# Designing a minibinder against a Streptomyces anti-sigma factor antagonist

The target is an anti-sigma factor antagonist from an unclassified Streptomyces.

Target sequence: MDTKDEHTEHTEKSQRTEPSGPAARSYTAGRFTVVELRGEIDLLAAGHIRECTDAATAPQGARVIVDLRPATFIDCAALGLLCRARRRVLDRGGSIDLVCTRALHLRMLRVTGLAGYFPSSPTVAEISA

Starting binder sequence: MSKKELYDELYELLEELAREALEIVKKNKGKFKNKKERKRFIKAINKIQFRQVEEFVKRKRKQ

This is the structural model for those sequences.
């Protein structure tokens, strides 16, 4: 990634540069764990994404936010991983919310009937307030 | 029908579709000349699968 992001970081290349970057990563925002999905979330990335969402939803009472804004493509496998994360966190007394602003992704959630199980917000701040 | 029951069936369907899509892509791995062809192939599979989920939901809502 030598375009514009090099000025903010000099050696962002991990062990391998085979993928264009991490499809999933997590960070803490107050009492919430945010799982950020980035780029093309296809079935080849599903294993990595599952590892990240499993880790985020493992603690008892975890408050998880899945941020879909940086994702440019999401498939049915990604929707399945969201379902897995919800089952895991609810089984442990926690909560899960989505941050989603892309019209296509919001339509996917509505058409598949998942919107009722995953309330969405346009920002992380709106959820954490 | 309860929301929990539909949710479980949706989850099971999505898991099955993910396994099927991965198998199809792996079976055709040697046929992709570049990443654009693979992405187009994955998007085509997803379009079909998304329609299958949509039809599933419509049928469950009628029952």
């Amino acid at each position: 990634m030598d375009t514009k992001d090099e000025h903010t970081e000099h050696t962002e290349k991990s062990q391998r540069t085979e993928p264009s970057g991490p499809a999933a990563r997590s960070y803490t925002a107050g009492r919430f764990t945010v799982v950020e999905l980035r780029g093309e979330i296809d079935l080849l990335a599903a294993g990595h994404i599952r590892e990240c969402t499993d880790a985020a939803t493992a603690p008892q009472g975890a408050r998880v936010i899945v941020d879909l804004r940086p994702a440019t493509f999401i498939d049915c496998a990604a929707l399945g991983l969201l379902c897995r994360a919800r089952r895991r966190v609810l089984d442990r007394g926690g909560s899960i919310d989505l941050v989603c602003t892309r019209a296509l992704h919001l339509r996917m959630l509505r058409v598949t009937g998942l919107a009722g199980y995953f309330p969405s917000s346009p920002t992380v701040a709106e959820i954490s307030a | 029908m309860s929301k929990k029951e539909l949710y479980d069936e949706l989850y099971e369907l999505l898991e099955e579709l993910a396994r099927e899509a991965l198998e199809i892509v792996k079976k055709n791995k040697g046929k992709f000349k570049n990443k654009k062809e693979r992405k187009r192939f994955i998007k085509a599979i997803n379009k079909i699968q998304f329609r299958q989920v949509e039809e599933f939901v419509k049928r469950k809502r009628k029952q």

Every structure and binding outcome here comes from computation, not from experiment.

1. The first step, E54F in the binder's second helix, is predicted to be tolerated, and the starting design remains the running best. Glutamate rests against target V111, and phenylalanine does the same. An aromatic ring might seem the better partner for valine, but it reaches no additional target residue, which may be why removing the charge brings no clear gain.

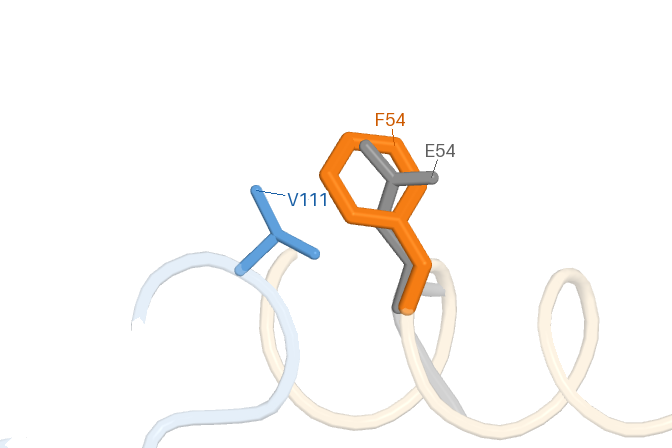
E54F beside target V111, with the old side chain in gray, the new one in orange and the target residue in blue. Dashes in these pictures mark polar contacts in a single prediction; the text counts only contacts that most of the models share.

2. V25A/Q49M gives a far poorer predicted binder and is dropped. On the first helix, V25 touches target L43, while the smaller alanine touches both L43 and L44. On the second, methionine settles against target C76, which Q49 only grazed. Elsewhere, binder I45 gains contact with target L43, but binder L14 loses target C76 and binder N46 loses target F73. The new contacts may come at the cost of a better existing fit, though neither substitution can be blamed alone.

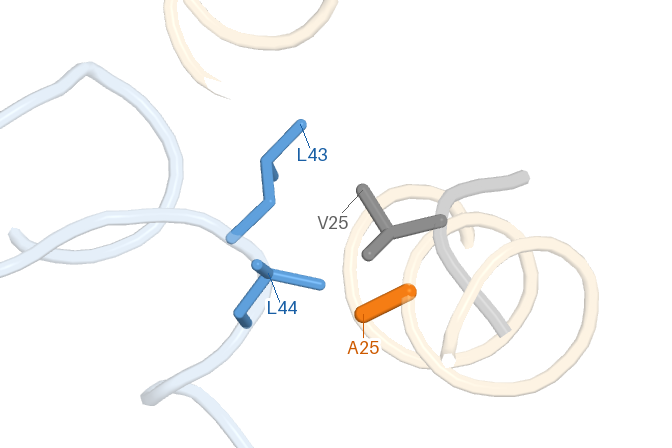
V25A near target L43 and L44, with the old binder laid onto the new pose.

3. L6V/Y7N, in the first helix, is predicted to weaken binding and is not kept. Valine makes fuller contact with target Y117 than L6 did. Binder Y7 lay against target C83, R86 and Y117 and hydrogen-bonded to the C83 backbone; asparagine retains only Y117, with a backbone hydrogen bond to it. Losing the ring's broad packing is a plausible cause, although the two substitutions are not separated.

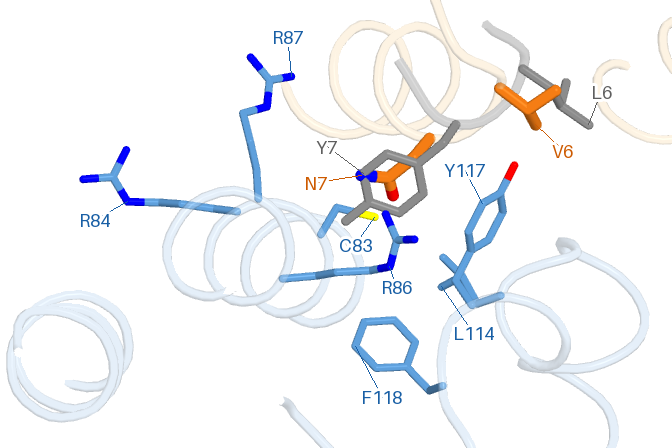
L6V/Y7N among target residues including C83, R86 and Y117.

4. The predicted effect of Y11L/L22A is neutral, so the running best stands. Both positions lie on the first helix. Binder Y11 spans target C83, R84 and R87, and leucine keeps C83 and R87. Shortening L22 to alanine leaves only a glancing contact with target L43. The interface appears able to absorb some thinning at these two sites.

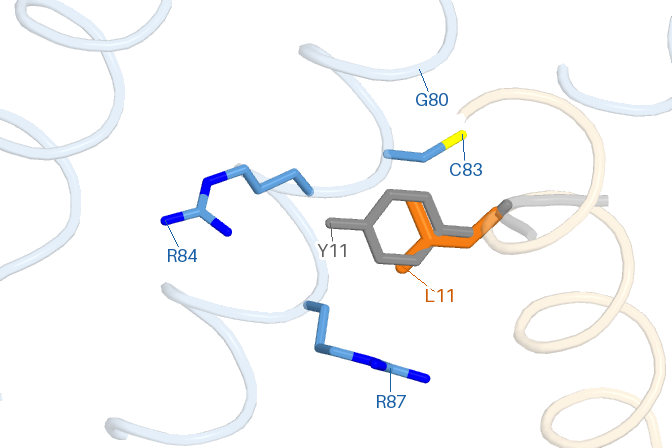
Y11L, from the paired substitution, with target G80, C83, R84 and R87.

5. Y11L alone is also level with the running best by the score and is not carried forward. This time leucine reaches all of tyrosine's partners, target C83, R84 and R87. Arginine has a hydrocarbon stem beneath its charged tip, so it can offer a surface to a nonpolar side chain. Neither the ring nor the hydroxyl seems essential at binder position 11.

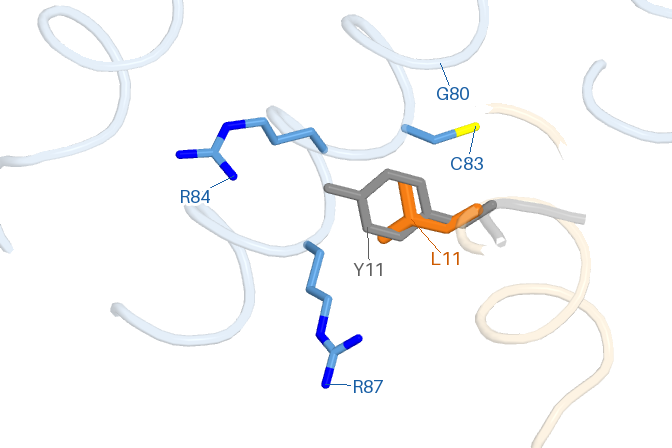
Y11L alone, with target G80, C83, R84 and R87.

6. R38W, in the second helix, is predicted to be damaging, and arginine stays. Both side chains lean on target L44, so the contacts do not explain the decline. The rigid indole may fit less comfortably than flexible arginine, or the lost charge may matter.

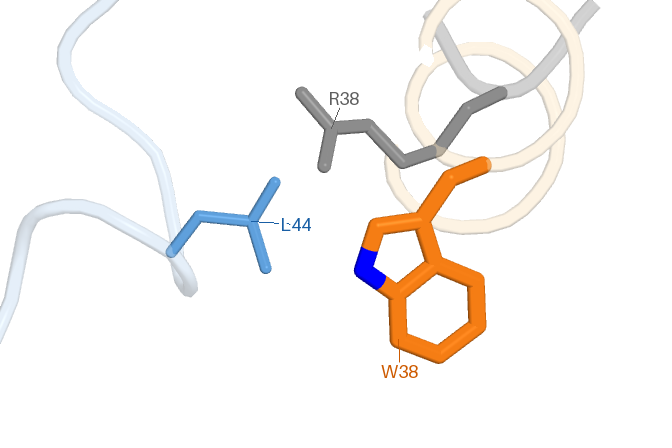
R38W next to target L44.

7. With D8F in the first helix, predicted binding is essentially unchanged, and the substitution is left behind. Aspartate forms a salt bridge with target R87, whereas phenylalanine hardly reaches it. Meanwhile, binder K3 gains a hydrogen bond to the backbone of target G116. Either the salt bridge contributes little or the new bond offsets its loss.

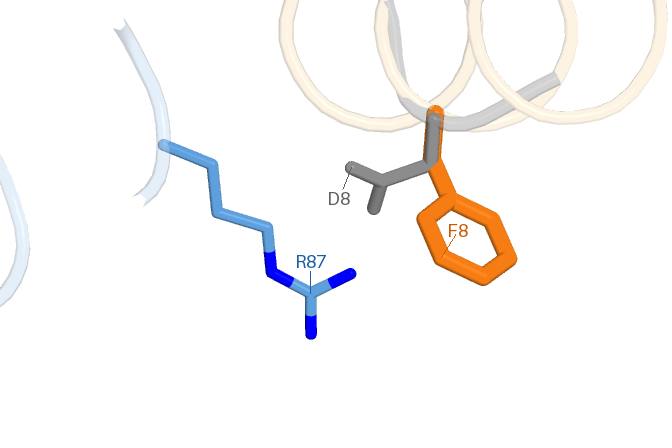
D8F next to target R87.

8. Y11F/K43R is predicted to strengthen binding and becomes the running best. Phenylalanine preserves the contacts with target C83, R84 and R87 without tyrosine's hydroxyl. On the second helix, arginine keeps lysine's contact with target F73 and adds a salt bridge to target E40, a good use of its long reach and broad charged tip. The bond from binder K3 to the target G116 backbone also appears. The new salt bridge is an attractive explanation, but neither substitution is tested alone, so the credit belongs to the pair.

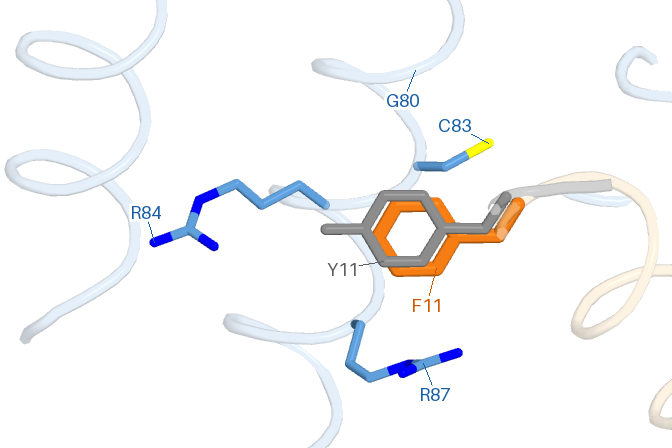
Y11F with target G80, C83, R84 and R87.

9. Adding Y7F gives a better predicted binder, and it joins Y11F/K43R in the running best. The ring still lies against target C83, R86 and Y117. The hydrogen bond to the C83 backbone disappears, and a backbone hydrogen bond to Y117 appears. A hydroxyl must give up water to enter an interface, and tyrosine's bond may not have repaid that cost. Together with step 3, this suggests that the ring is the valuable part of binder residue 7.

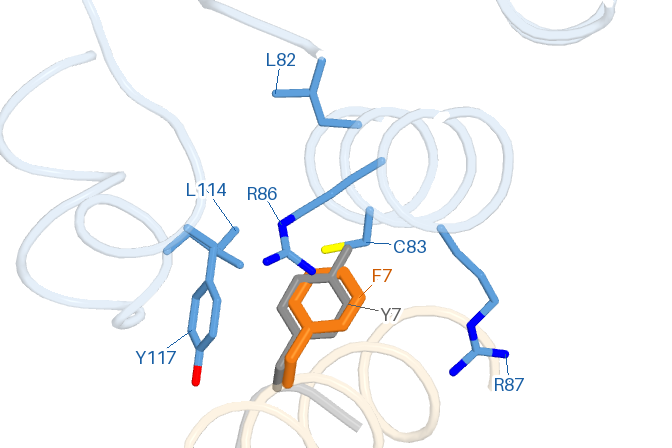
Y7F among target residues including C83, R86, L114 and Y117.

10. L10I, in the first helix, makes no clear difference by the score and is not adopted. Leucine only brushes target T112, G113 and L114. Isoleucine sits more firmly against G113 and L114, and binder F7 also picks up L114. Extra contacts in a model need not add up to stronger predicted binding.

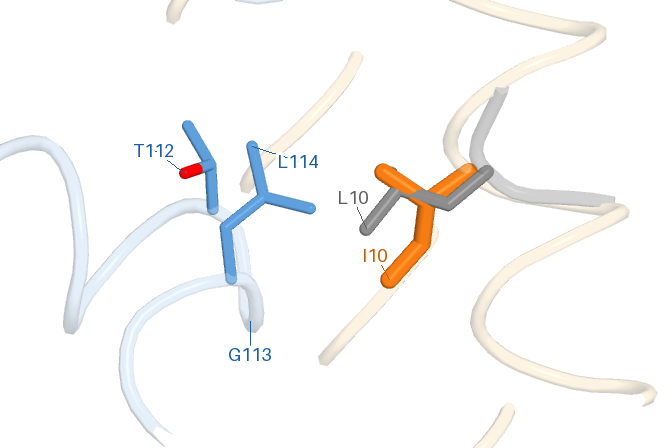
L10I with target T112, G113 and L114.

11. R40K is predicted to be tolerated, leaving the running best as it is. Neither side chain at this second-helix position makes a lasting contact with the target. The exchange also preserves the positive charge, so there is little reason for the interface to respond.

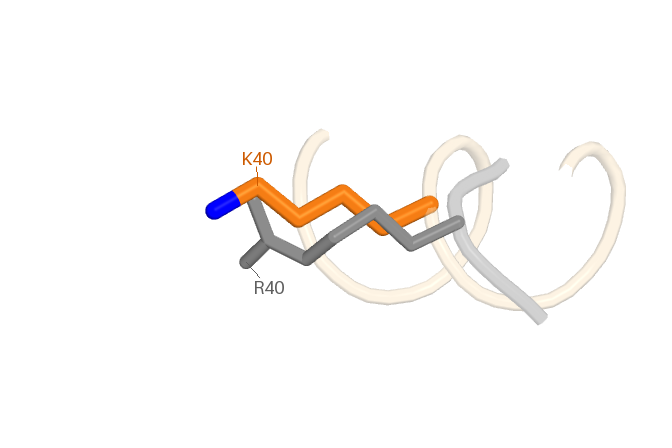
R40K on the binder, with no target residue close enough to be drawn.

12. For K3P the predicted effect is neutral, and lysine is retained. Proline gives up lysine's hydrogen bond to the target G116 backbone and its packing against target Y117, but the backbone hydrogen bond to Y117 survives. Binder F7 gains contact with target L114. Proline is often accepted in a helix's first turn, where its missing amide hydrogen is not needed, which probably accounts for the mild result.

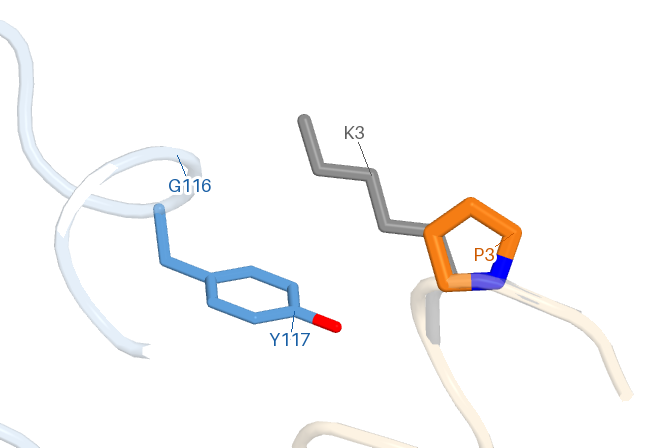
K3P beside target G116 and Y117.

13. D8E yields an equivalent predicted binder and is not taken up. Glutamate is one methylene longer than aspartate and forms the same salt bridge with target R87. A flexible arginine can presumably meet either acid equally well.

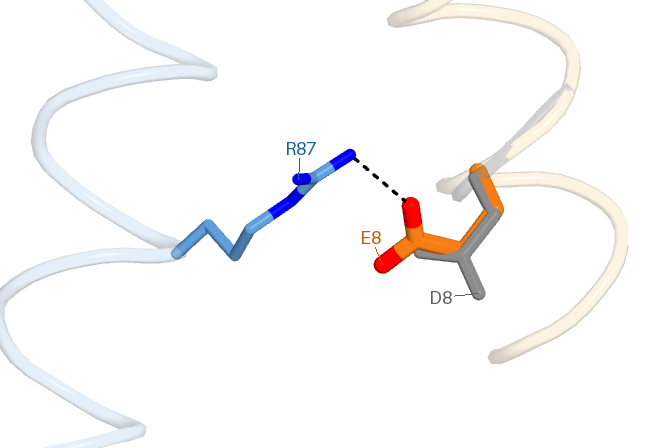
D8E next to target R87.

14. K3L/N46L is neither superior nor inferior by the score, so the running best holds. Binder L3 touches target L90 and Y117 but lacks lysine's hydrogen bonds. On the second helix, N46 touched target D75 and hydrogen-bonded to the target C76 backbone; leucine loses that bond and contacts F73 and D75. The binder also shifts: its K4 meets target R87, making a backbone hydrogen bond but bringing like charges together. Binder F7 loses its backbone bond to Y117, and binder F11 loses C83 and R87. A similar outcome can thus conceal a rearranged interface.

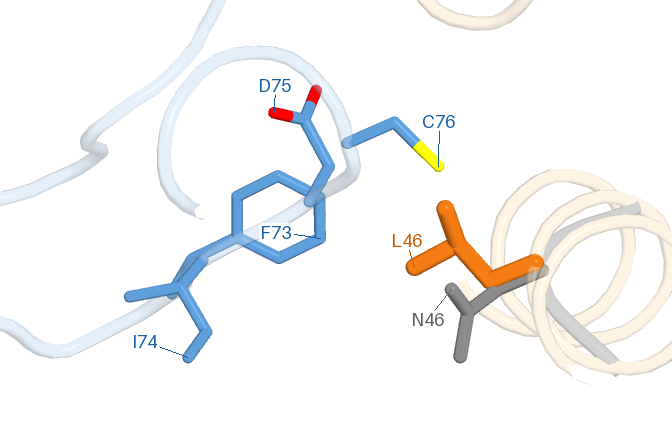
N46L with target F73, I74, D75 and C76, the old binder laid onto the new pose.

15. F50P/V57G is predicted to be severely damaging and is discarded. In the running best, F50 lies against target M108, V111 and T112, and V57 against target T112 and G113. The variant cannot be placed reliably on the target, so its contacts are unknown. Proline within a helix breaks backbone hydrogen bonding, and glycine favors disorder. The pair probably destabilizes the second helix while also stripping away nonpolar packing.

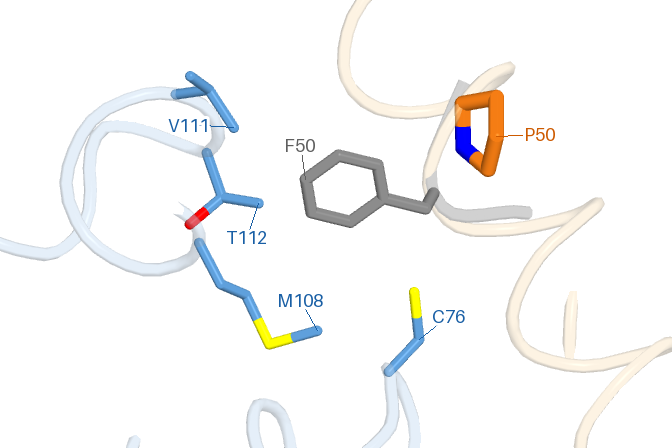
F50P with target C76, M108, V111 and T112, the variant laid onto the earlier design's pose.

16. K3Q/D8T leaves predicted binding about where it was and is not carried forward. Glutamine keeps the packing and backbone hydrogen bond with target Y117 but loses the bond to target G116. Threonine has no persistent target contact, so the salt bridge to target R87 is gone. With both interactions absent and no clear penalty, neither looks essential, which favors the first reading of step 7.

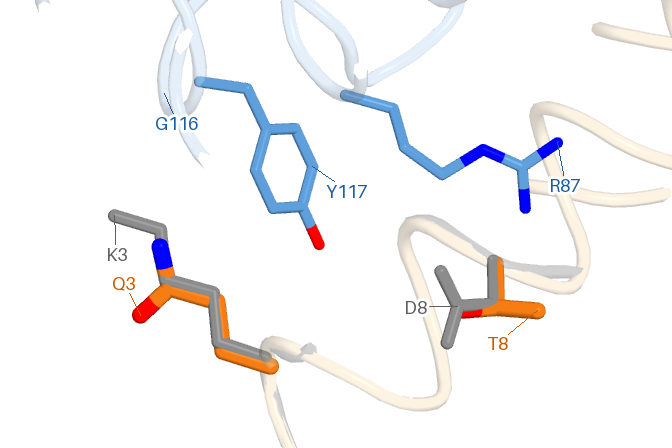
K3Q/D8T with target R87, G116 and Y117.

17. N46W/F50T is predicted to be tolerated, without displacing the running best. Tryptophan spreads across target F73, D75, C76, L79 and M108, and hydrogen-bonds to the backbone of I74 in place of C76. Threonine retains only a light touch on target V111 from F50's patch. Binder L17 and I42 gain target C76 and L43, respectively, while binder L14 and V57 lose target G80 and T112. The large ring at 46 may compensate for the one removed a turn away, but the separate effects are unknown.

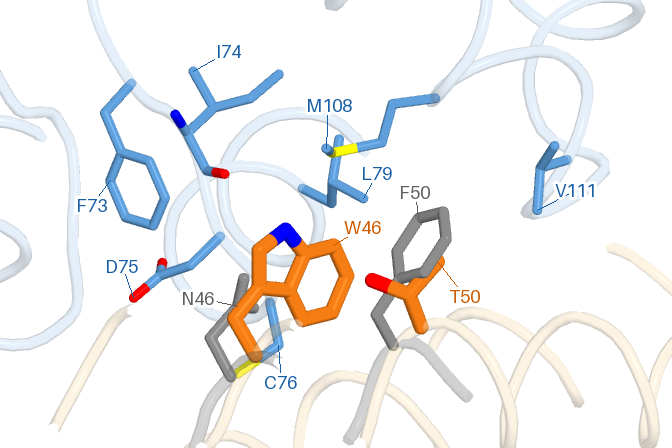
N46W/F50T with target F73, I74, D75, C76, L79, M108 and V111.

18. L14Q/I42F is inferior by the score and is set aside. On the first helix, L14 covers target C76, L79 and G80, whereas glutamine keeps only G80. On the second, phenylalanine extends I42's contact with target L44 to D42 and L43. Binder Q49 gains target C76, and binder L22 loses target L43. A polar amide probably suits the nonpolar patch poorly, though crowding by the new ring could also contribute.

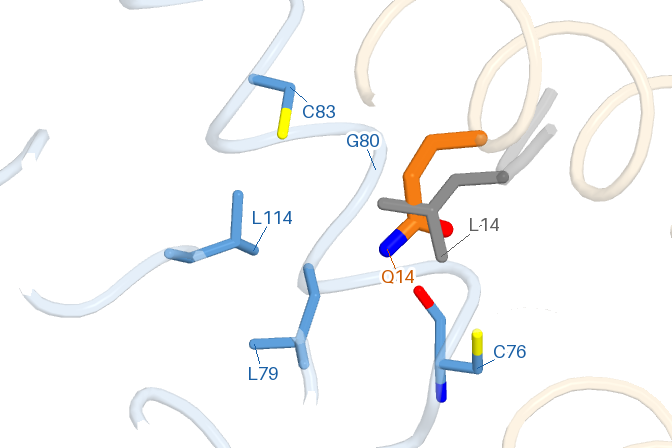
L14Q among target residues including C76, L79 and G80.

The best design overall is the running best from step 9. It carries Y7F/Y11F/K43R, is a better predicted binder than the start, and has a confidently modelled interface.

Final binder sequence: MSKKELFDELFELLEELAREALEIVKKNKGKFKNKKERKRFIRAINKIQFRQVEEFVKRKRKQ

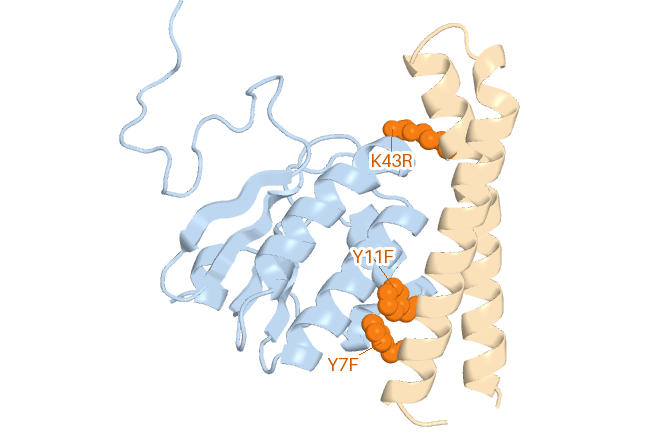
The whole final complex, with the target in pale blue, the binder in pale orange and the Y7F/Y11F/K43R side chains as orange spheres.

The predictions favor a binder with two intact helices and a largely nonpolar contact face. On the first helix, they favor phenylalanine at 7 against target C83, R86 and Y117, the only improvement traced to a single substitution. Position 11 suits a sizeable hydrophobic side chain against target C83, R84 and R87, and position 14 appears best left as leucine over target C76, L79 and G80.

On the second helix, the favored design has arginine at 38 against target L44 and arginine at 43 bridging to target E40, the latter introduced together with F11. Binder N46 bonds to the target C76 backbone, while F50, V53 and V57 cover the target surface around M108, V111 and T112. Threonine at 50 is tolerated alongside tryptophan at 46.

Binder positions 3, 8, 10, 40 and 54 accept the substitutions tried without predicted gain. The predictions argue against tryptophan at 38 and, on the evidence of paired substitutions only, against polar amides at 7 or 14, V25A with Q49M, and proline or glycine within the second helix's contact face.